Design review of a minibinder against an Hpt domain-containing protein

The target is an Hpt domain-containing protein from Pontibacter.

Target sequence: MHTDKEREEQDNTSAAQVQLKNVCDFAYIDRMSSGNKDFKKEIIKLYLQQVPEELLKLQTAIITGDKAGIKGIAHKLKSSVSLLGAESVATRLKALELLSASETVRTEDFLQIFKELEELNDRAIEEELLPLLYND

Starting binder: SEEEEIKEEMKEELEGLREQYLAAVEAAEEAGGEDEVRRIYSIYKRPSDLIASAYQRTLRRVAAVRAQ

Predicted complex (target, then binder):
Amino acid sequence: MHTDKEREEQDNTSAAQVQLKNVCDFAYIDRMSSGNKDFKKEIIKLYLQQVPEELLKLQTAIITGDKAGIKGIAHKLKSSVSLLGAESVATRLKALELLSASETVRTEDFLQIFKELEELNDRAIEEELLPLLYND
Amino acid sequence: SEEEEIKEEMKEELEGLREQYLAAVEAAEEAGGEDEVRRIYSIYKRPSDLIASAYQRTLRRVAAVRAQ
């Protein structure tokens, strides 16, 4: 009964939720930092310094067929992404890691997942991480 | 083989793109400034596009060899 009323109001909330859902979830960092904004900003700076290079390496591993590289890079990136609570990005990285063991997955299938990952990561950086560094 | 040589040429091109990327990042870090991190992020997008382009060229070259 309580949920039925929330469902009806959520029809309008669902449209807004589609447009407003963040890629990142900072609950973990905020708890671990005990409100220290300098600590949070340093984590974000490290992410922005390291992750773009690792994504270029991942893209290269995909197009050269380096499955061990795909696995290792995707595994490493999952740690960085999980620290920011970016579950949608972590899901794509996990998919790349698991599929690196497949003999039937084609390069273009890896590239489609990489494109989705790159788009989510770009959105997180531009709409969430950079504003926190420069506007907070 | 000719296909292996073509693929090796792609790998060499990718190595060069990585070197150019790292040099651009180093220059951005040395320049510093309030927008340093934003500038470094923007440098990433060009190499990503060039890597995709190199792959597509390599595919076309391999296809051409196979059609001979």

None of these binders has been made or assayed, and all structures and binding effects are predictions.

1. E36F replaces binder Glu36, a second-helix residue that only grazes target Tyr134. Under this mutation, predicted affinity moves downward, and the starting design remains the baseline. Phe36 rests against target Gln49, while binder Arg38 loses its backbone hydrogen bond to Tyr134. A ring laid on a polar side chain may gain too little to pay for disturbing its neighbours.

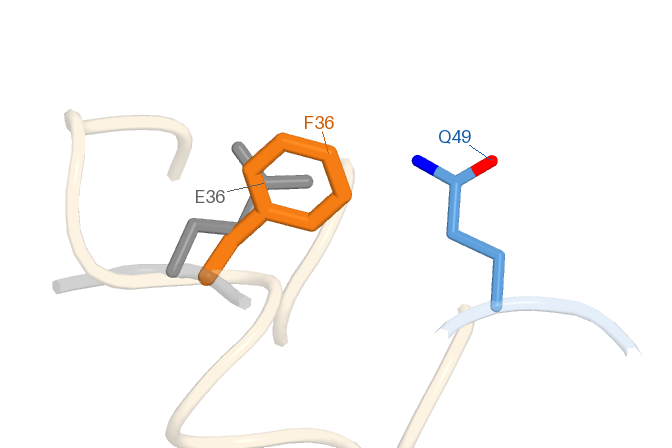
E36F beside target Gln49, with the old side chain in gray, the new one in orange and the target in blue. Each close-up shows one of several predicted models, with close polar atoms joined by dashes; the discussion ignores those that don't recur across predictions.

2. E34L, K45L and I51T come together. In the baseline, loop residue Glu34 has a backbone hydrogen bond to target Tyr134, Lys45 pairs with target Asp122, and Ile51 lies against target Leu56 and Gln59. Predicted affinity is flagged as sharply down. Leu34 touches Tyr134, Leu45 meets Asp122 and target Ile125 without a salt bridge, and Thr51 hydrogen-bonds to Gln59 but leaves Leu56. Losing both a charge pair and nonpolar packing probably hurts, though the shares are unclear.

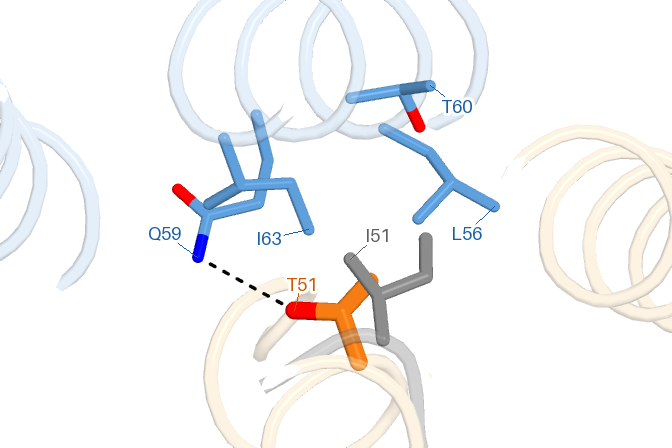
I51T among target Leu56, Gln59, Thr60 and Ile63.

3. L14M, E34R and R38S alter the leucine covering target Thr60 and Ile63 and both residues with backbone hydrogen bonds to target Tyr134. The computed verdict is strongly detrimental. The binder shifts: Met14 meets target Gln59, Arg34 forms a salt bridge with target Asp136, and Ser38 hardly reaches target Glu126 and Leu130. Binder Tyr21 and Val37 leave target Leu56 and Leu48, respectively, and the new charge pair apparently cannot compensate.

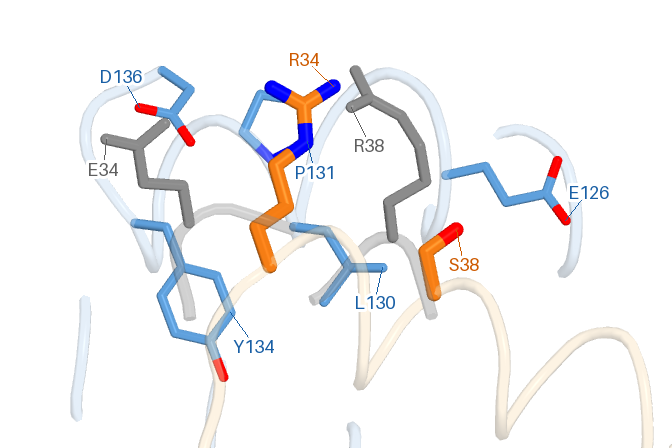
E34R and R38S near target Glu126, Leu130, Pro131, Tyr134 and Asp136, with the old binder overlaid on the new pose.

4. Y55R replaces a second-helix tyrosine that sits against target Ile63, Thr107 and Leu111 and hydrogen-bonds to target Glu108. Under Y55R, modelled affinity falls steeply. Arg55 keeps Leu111 but turns to target Gln59 and Glu118 for a hydrogen bond and a salt bridge, and the binder moves. A flexible, charged chain seems a poor substitute for a broad ring on this partly nonpolar patch.

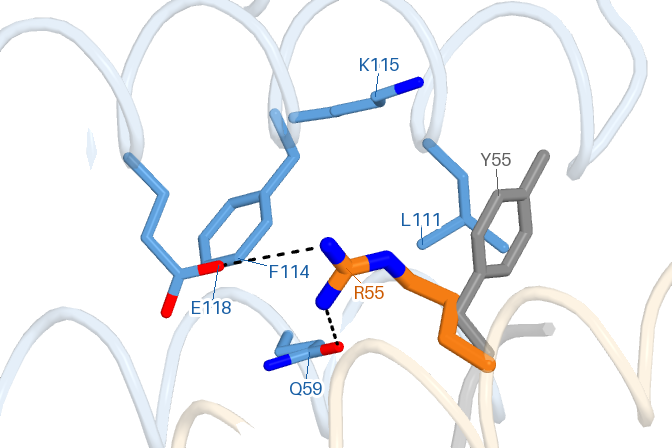
Y55R with target Gln59, Leu111, Phe114, Lys115 and Glu118, the old binder superimposed on the new pose.

5. E34L, Y41F and Y55N change the loop contact with target Tyr134, the tyrosine hydrogen-bonded to target Asp122 and Glu126, and the tyrosine on target Ile63 and Leu111. The prediction flags affinity as far lower. This mutant cannot be placed reliably on the target, so its contacts are unknown. Losing the ring at position 55 is a plausible contributor.

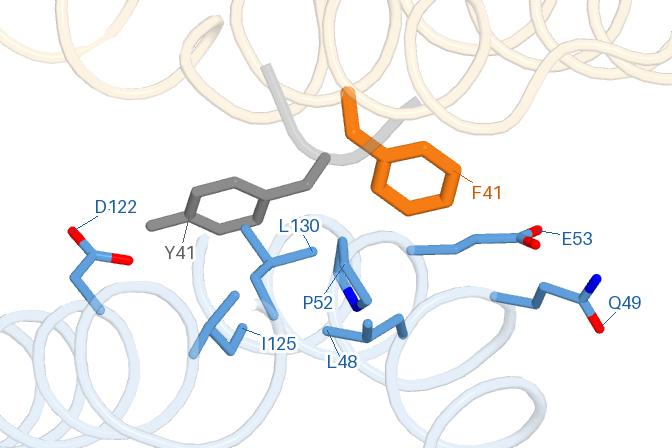
Y41F laid onto the earlier pose, near target residues including Leu48, Pro52, Asp122, Ile125 and Leu130.

6. L14F, Y21W and K45R enlarge three binder residues: Leu14 on target Thr60 and Ile63, Tyr21 on target Glu53 and Leu56, and Lys45 paired with target Asp122. The modelled verdict is heavily unfavorable. Phe14 covers target Ile63 and Thr64, and Trp21 adds target Pro52, but Arg45 loses the salt bridge and binder Tyr41 its hydrogen bond to target Glu126. The added bulk may spoil the spacing these polar contacts need.

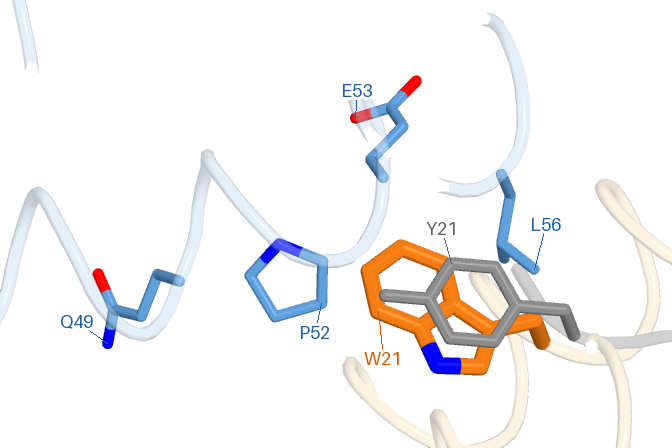
Y21W against target Gln49, Pro52, Glu53 and Leu56.

7. E34K reverses the charge of the loop residue bonded to target Tyr134. Under E34K, predicted affinity hardly moves, and the mutation is not kept. Lys34 makes the same backbone hydrogen bond, which suggests that the sign of the charge matters little here.

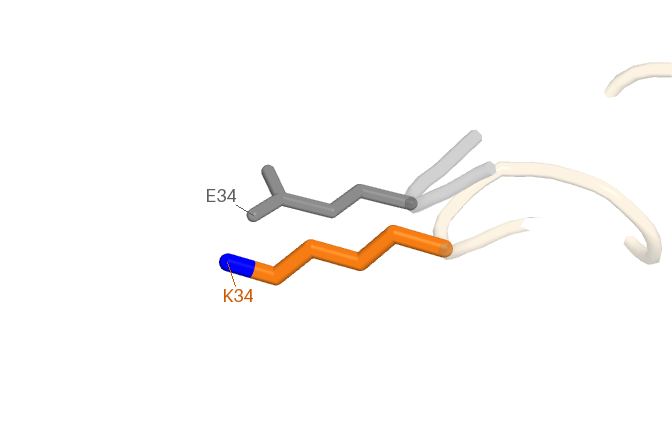
E34K, with no target residue near enough to draw.

8. V37S puts a small polar residue in place of the second-helix valine touching target Leu48. Expected affinity registers a large drop. Ser37 hydrogen-bonds to target Tyr134 but abandons Leu48, and binder Arg38 loses its backbone bond to Tyr134. The position probably needs nonpolar surface, since a hydroxyl must give up bonds to water to make one at the interface.

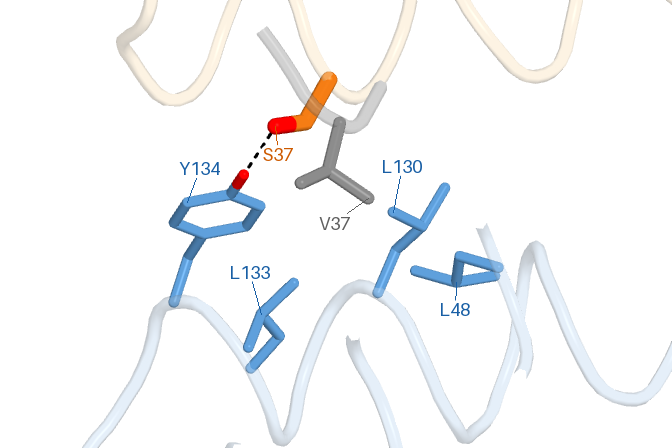
V37S among target Leu48, Leu130, Leu133 and Tyr134.

9. M10N shortens the first-helix methionine lying on target Ile63. The computed verdict is severely detrimental. Asn10 scarcely reaches Ile63, and the salt bridge from binder Arg18 to target Glu53 disappears. A short amide likely cannot cover isoleucine as a long, nonpolar chain does.

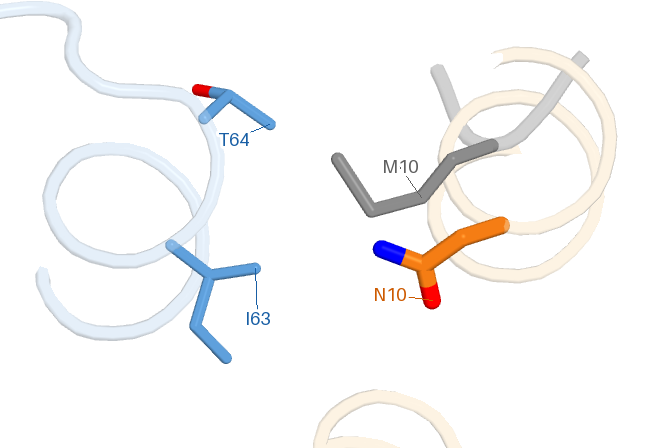
M10N beside target Ile63 and Thr64.

10. R18Q neutralizes a first-helix arginine that pairs with target Glu53 but also lies against the positive target Lys57. Under R18Q, modelled affinity stays about level, and the baseline is unchanged. Gln18 only brushes these residues and target Leu56, while binder Val37 gains target Leu133. Removing an attraction and a repulsion together may roughly cancel.

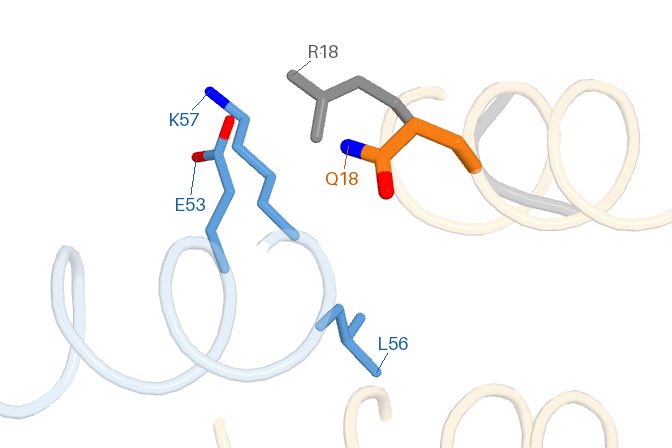
R18Q facing target Glu53, Leu56 and Lys57.

11. E34L, now alone, makes the loop residue bonded to target Tyr134 hydrophobic. Predicted affinity is flagged as much reduced. Leu34 keeps its backbone hydrogen bond, although binder Arg38 loses its own to Tyr134. Since lysine is tolerated, the loop may prefer a polar residue, but the contacts explain the size of the loss poorly. This mutation could also have burdened mutants 2 and 5.

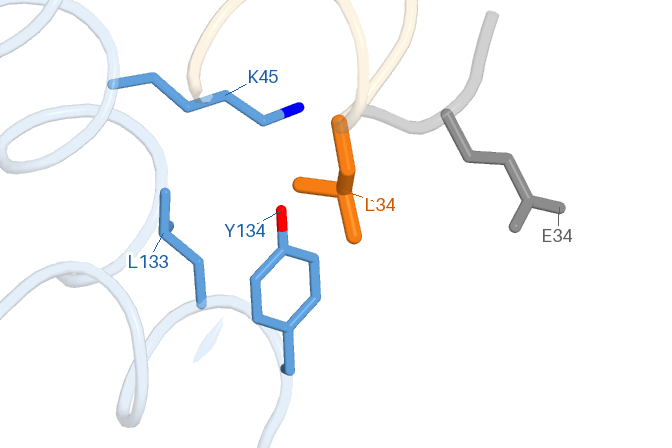
E34L near target Lys45, Leu133 and Tyr134, with the old binder overlaid on the new pose.

12. Y55E puts an acid where tyrosine contacts target Ile63, Thr107, Glu108 and Leu111. The predicted verdict is strongly detrimental. No dependable bound arrangement emerges. A carboxylate would plausibly repel Glu108 while covering the nonpolar residues poorly.

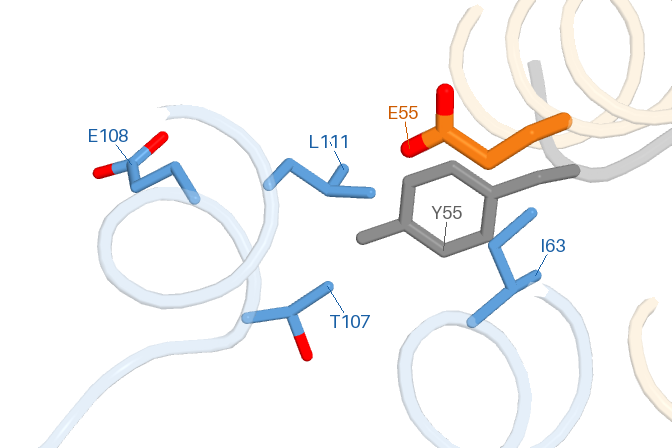
Y55E with target Ile63, Thr107, Glu108 and Leu111.

13. Y55K places a positive charge at the same site, where tyrosine hydrogen-bonds to target Glu108. Under Y55K, expected affinity moves far downward. The binder's placement is again uncertain. With both charges faring badly, the missing ring is a likelier common cause than repulsion.

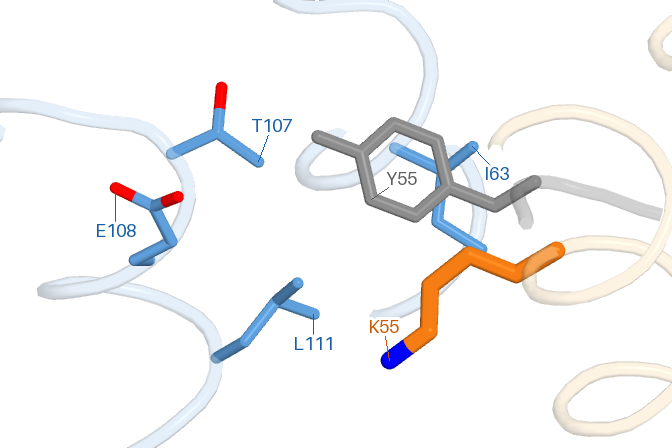
Y55K with target Ile63, Thr107, Glu108 and Leu111.

14. P47F replaces a second-helix proline resting on target Leu56. The prediction flags a large fall in affinity. Phe47 finds no lasting contact, and the binder shifts, taking its Lys11 off target Thr64 and its Tyr21 off Leu56. In this background, exchanging a compact proline for a large ring may change how the helices seat.

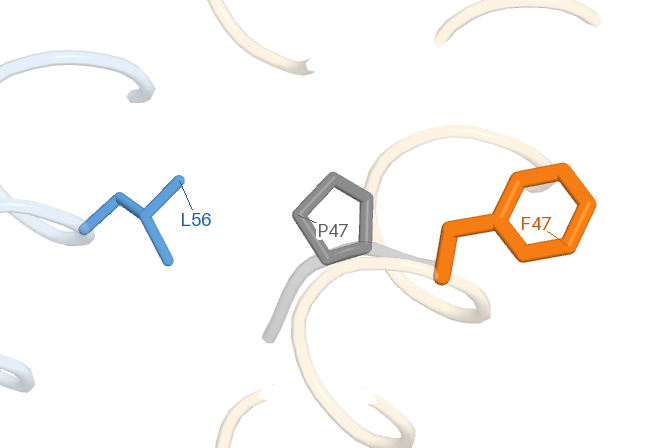
P47F beside target Leu56.

15. I51R introduces a charge where isoleucine lies against target Leu56 and Gln59. The modelled verdict is very unfavorable. Arg51 retains both contacts, hydrogen-bonds to Gln59 and pairs with target Glu118, but the binder moves and its Tyr21 and Pro47 leave Leu56. As with Y55R, reaching Glu118 appears to come at the expense of existing packing.

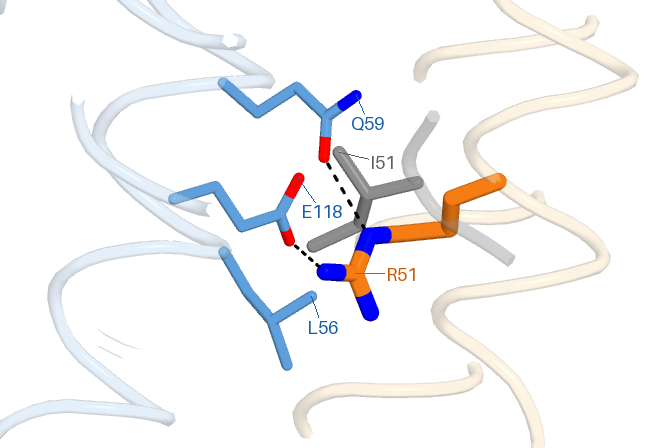
I51R with target Leu56, Gln59 and Glu118, the old binder superimposed on the new pose.

16. Y55T substitutes a small, neutral residue for the ring spanning target Ile63, Thr107 and Leu111. Under Y55T, computed affinity drops sharply. In a shifted pose, Thr55 touches Leu111 and hydrogen-bonds to target Gln59, while distant binder Val37 loses target Leu48. A hydroxyl without tyrosine's reach and surface seems insufficient.

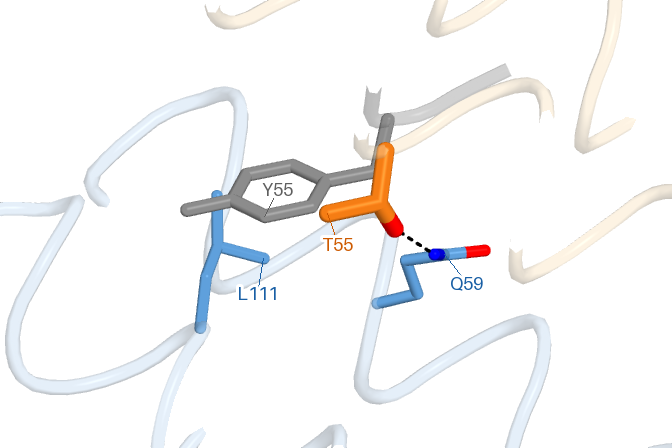
Y55T near target Gln59 and Leu111, with the old binder overlaid on the new pose.

17. D35W, Y44I and K45H come together. Loop residue Asp35 grazes target Tyr134, Tyr44 covers target Pro52, Leu55 and Leu56 and hydrogen-bonds to target Glu118, and Lys45 pairs with target Asp122. Predicted affinity registers far below the baseline. Trp35 makes no stable contact, Ile44 keeps only Pro52, and His45 trades the salt bridge for a hydrogen bond. Thinner packing at position 44 may contribute, but no mutation is isolated.

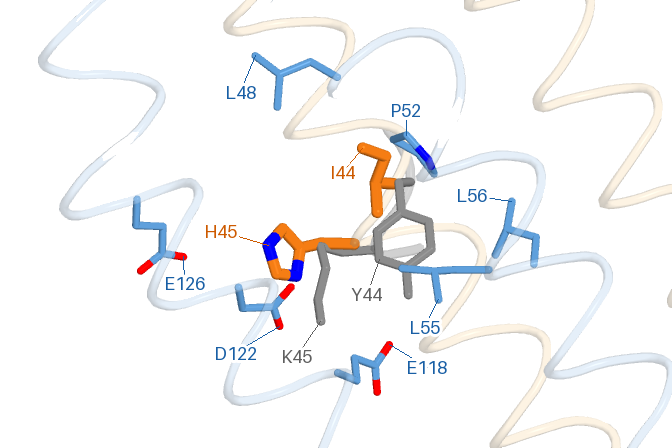
Y44I and K45H among target residues including Pro52, Leu55, Leu56, Glu118 and Asp122.

18. K7F replaces a first-helix lysine that has no persistent contact with the target. The computed verdict is beneficial, and this mutant becomes the baseline. Phe7 has no persistent contact either. Elsewhere, binder Val37 gains target Leu133 and binder Arg18 stops packing against target Lys57. The contacts do not explain the gain, which may be indirect.

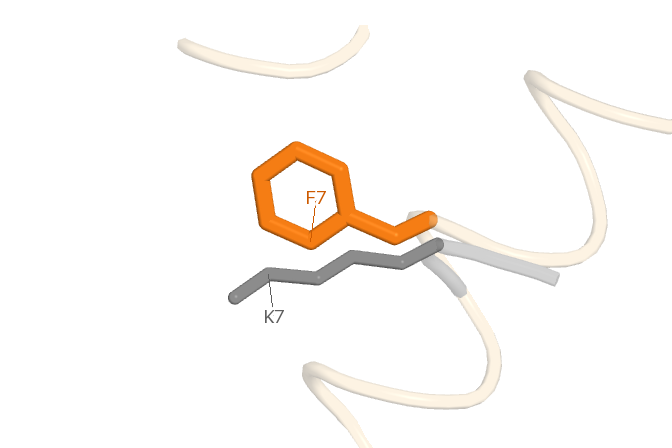
K7F, with no target residue near enough to draw.

19. V37F, Y41F and P47F are added to the K7F baseline. There, Val37 touches target Leu48 and Leu133 and has a backbone hydrogen bond to target Tyr134, Tyr41 hydrogen-bonds to target Asp122 and Glu126 beside Ile125 and Leu130, and Pro47 rests on target Leu56. Under these mutations, predicted affinity moves upward, and all three are kept. Phe37 retains the valine's contacts and spreads onto target Lys45, Gln49 and Tyr134. Phe41 lies against Asp122, Ile125 and Glu126 without hydrogen bonds, and Phe47 only skims Leu56. Binder Glu34 and Arg38 lose their backbone bonds to Tyr134, so those appear dispensable. Broader packing at position 37 is a plausible source of the gain, but no mutant isolates it. P47F, so costly alone, is either accommodated or outweighed here.

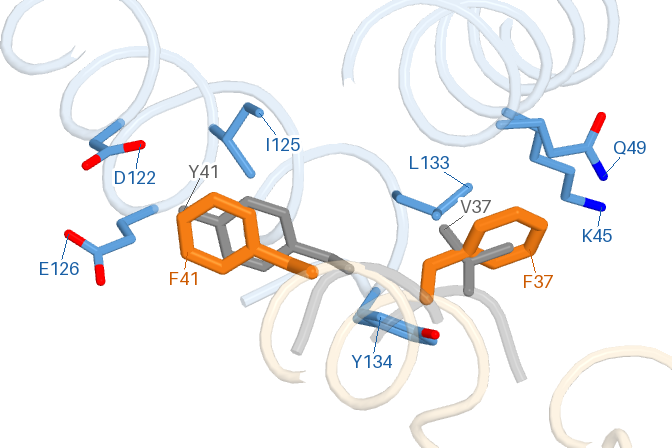
V37F and Y41F with target Lys45, Gln49, Asp122, Ile125, Glu126, Leu133 and Tyr134.

The best design carries K7F, V37F, Y41F and P47F, and is predicted to bind far better than the start.

Final binder: SEEEEIFEEMKEELEGLREQYLAAVEAAEEAGGEDEFRRIFSIYKRFSDLIASAYQRTLRRVAAVRAQ

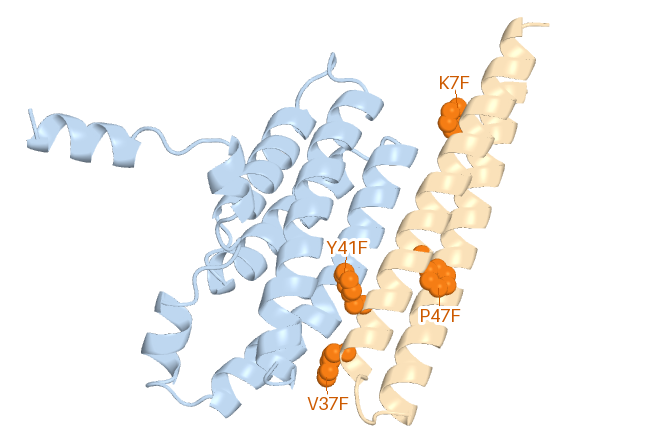
The final complex, with the target pale blue, the binder pale orange and the changed side chains as orange spheres.

The predictions favor a binder that covers the target's nonpolar patches with matching side chains. Around target Ile63, that means hydrophobic Met10 and Leu14 together with Tyr55, which also reaches target Glu108 and Leu111 and tolerates none of the replacements tried. Around target Leu56, it means aromatic Tyr21 and Tyr44 and aliphatic Ile51. Near target Leu48, Ile125 and Leu133, the best design uses phenylalanines at binder positions 37 and 41. Polar support comes from binder Lys45, paired with target Glu118 and Asp122, and binder Ser48, hydrogen-bonded to target Gln59 and Glu118. Binder Phe7 is favored for no visible reason, while glutamine at 18 and lysine at 34 make little difference.

The predictions disfavor small polar residues at binder positions 10 and 37, arginine at 51, charged or small residues at 55, leucine at 34, phenylalanine at 36, and P47F on its own. They also weigh against buying a new hydrogen bond or salt bridge at the cost of nonpolar packing.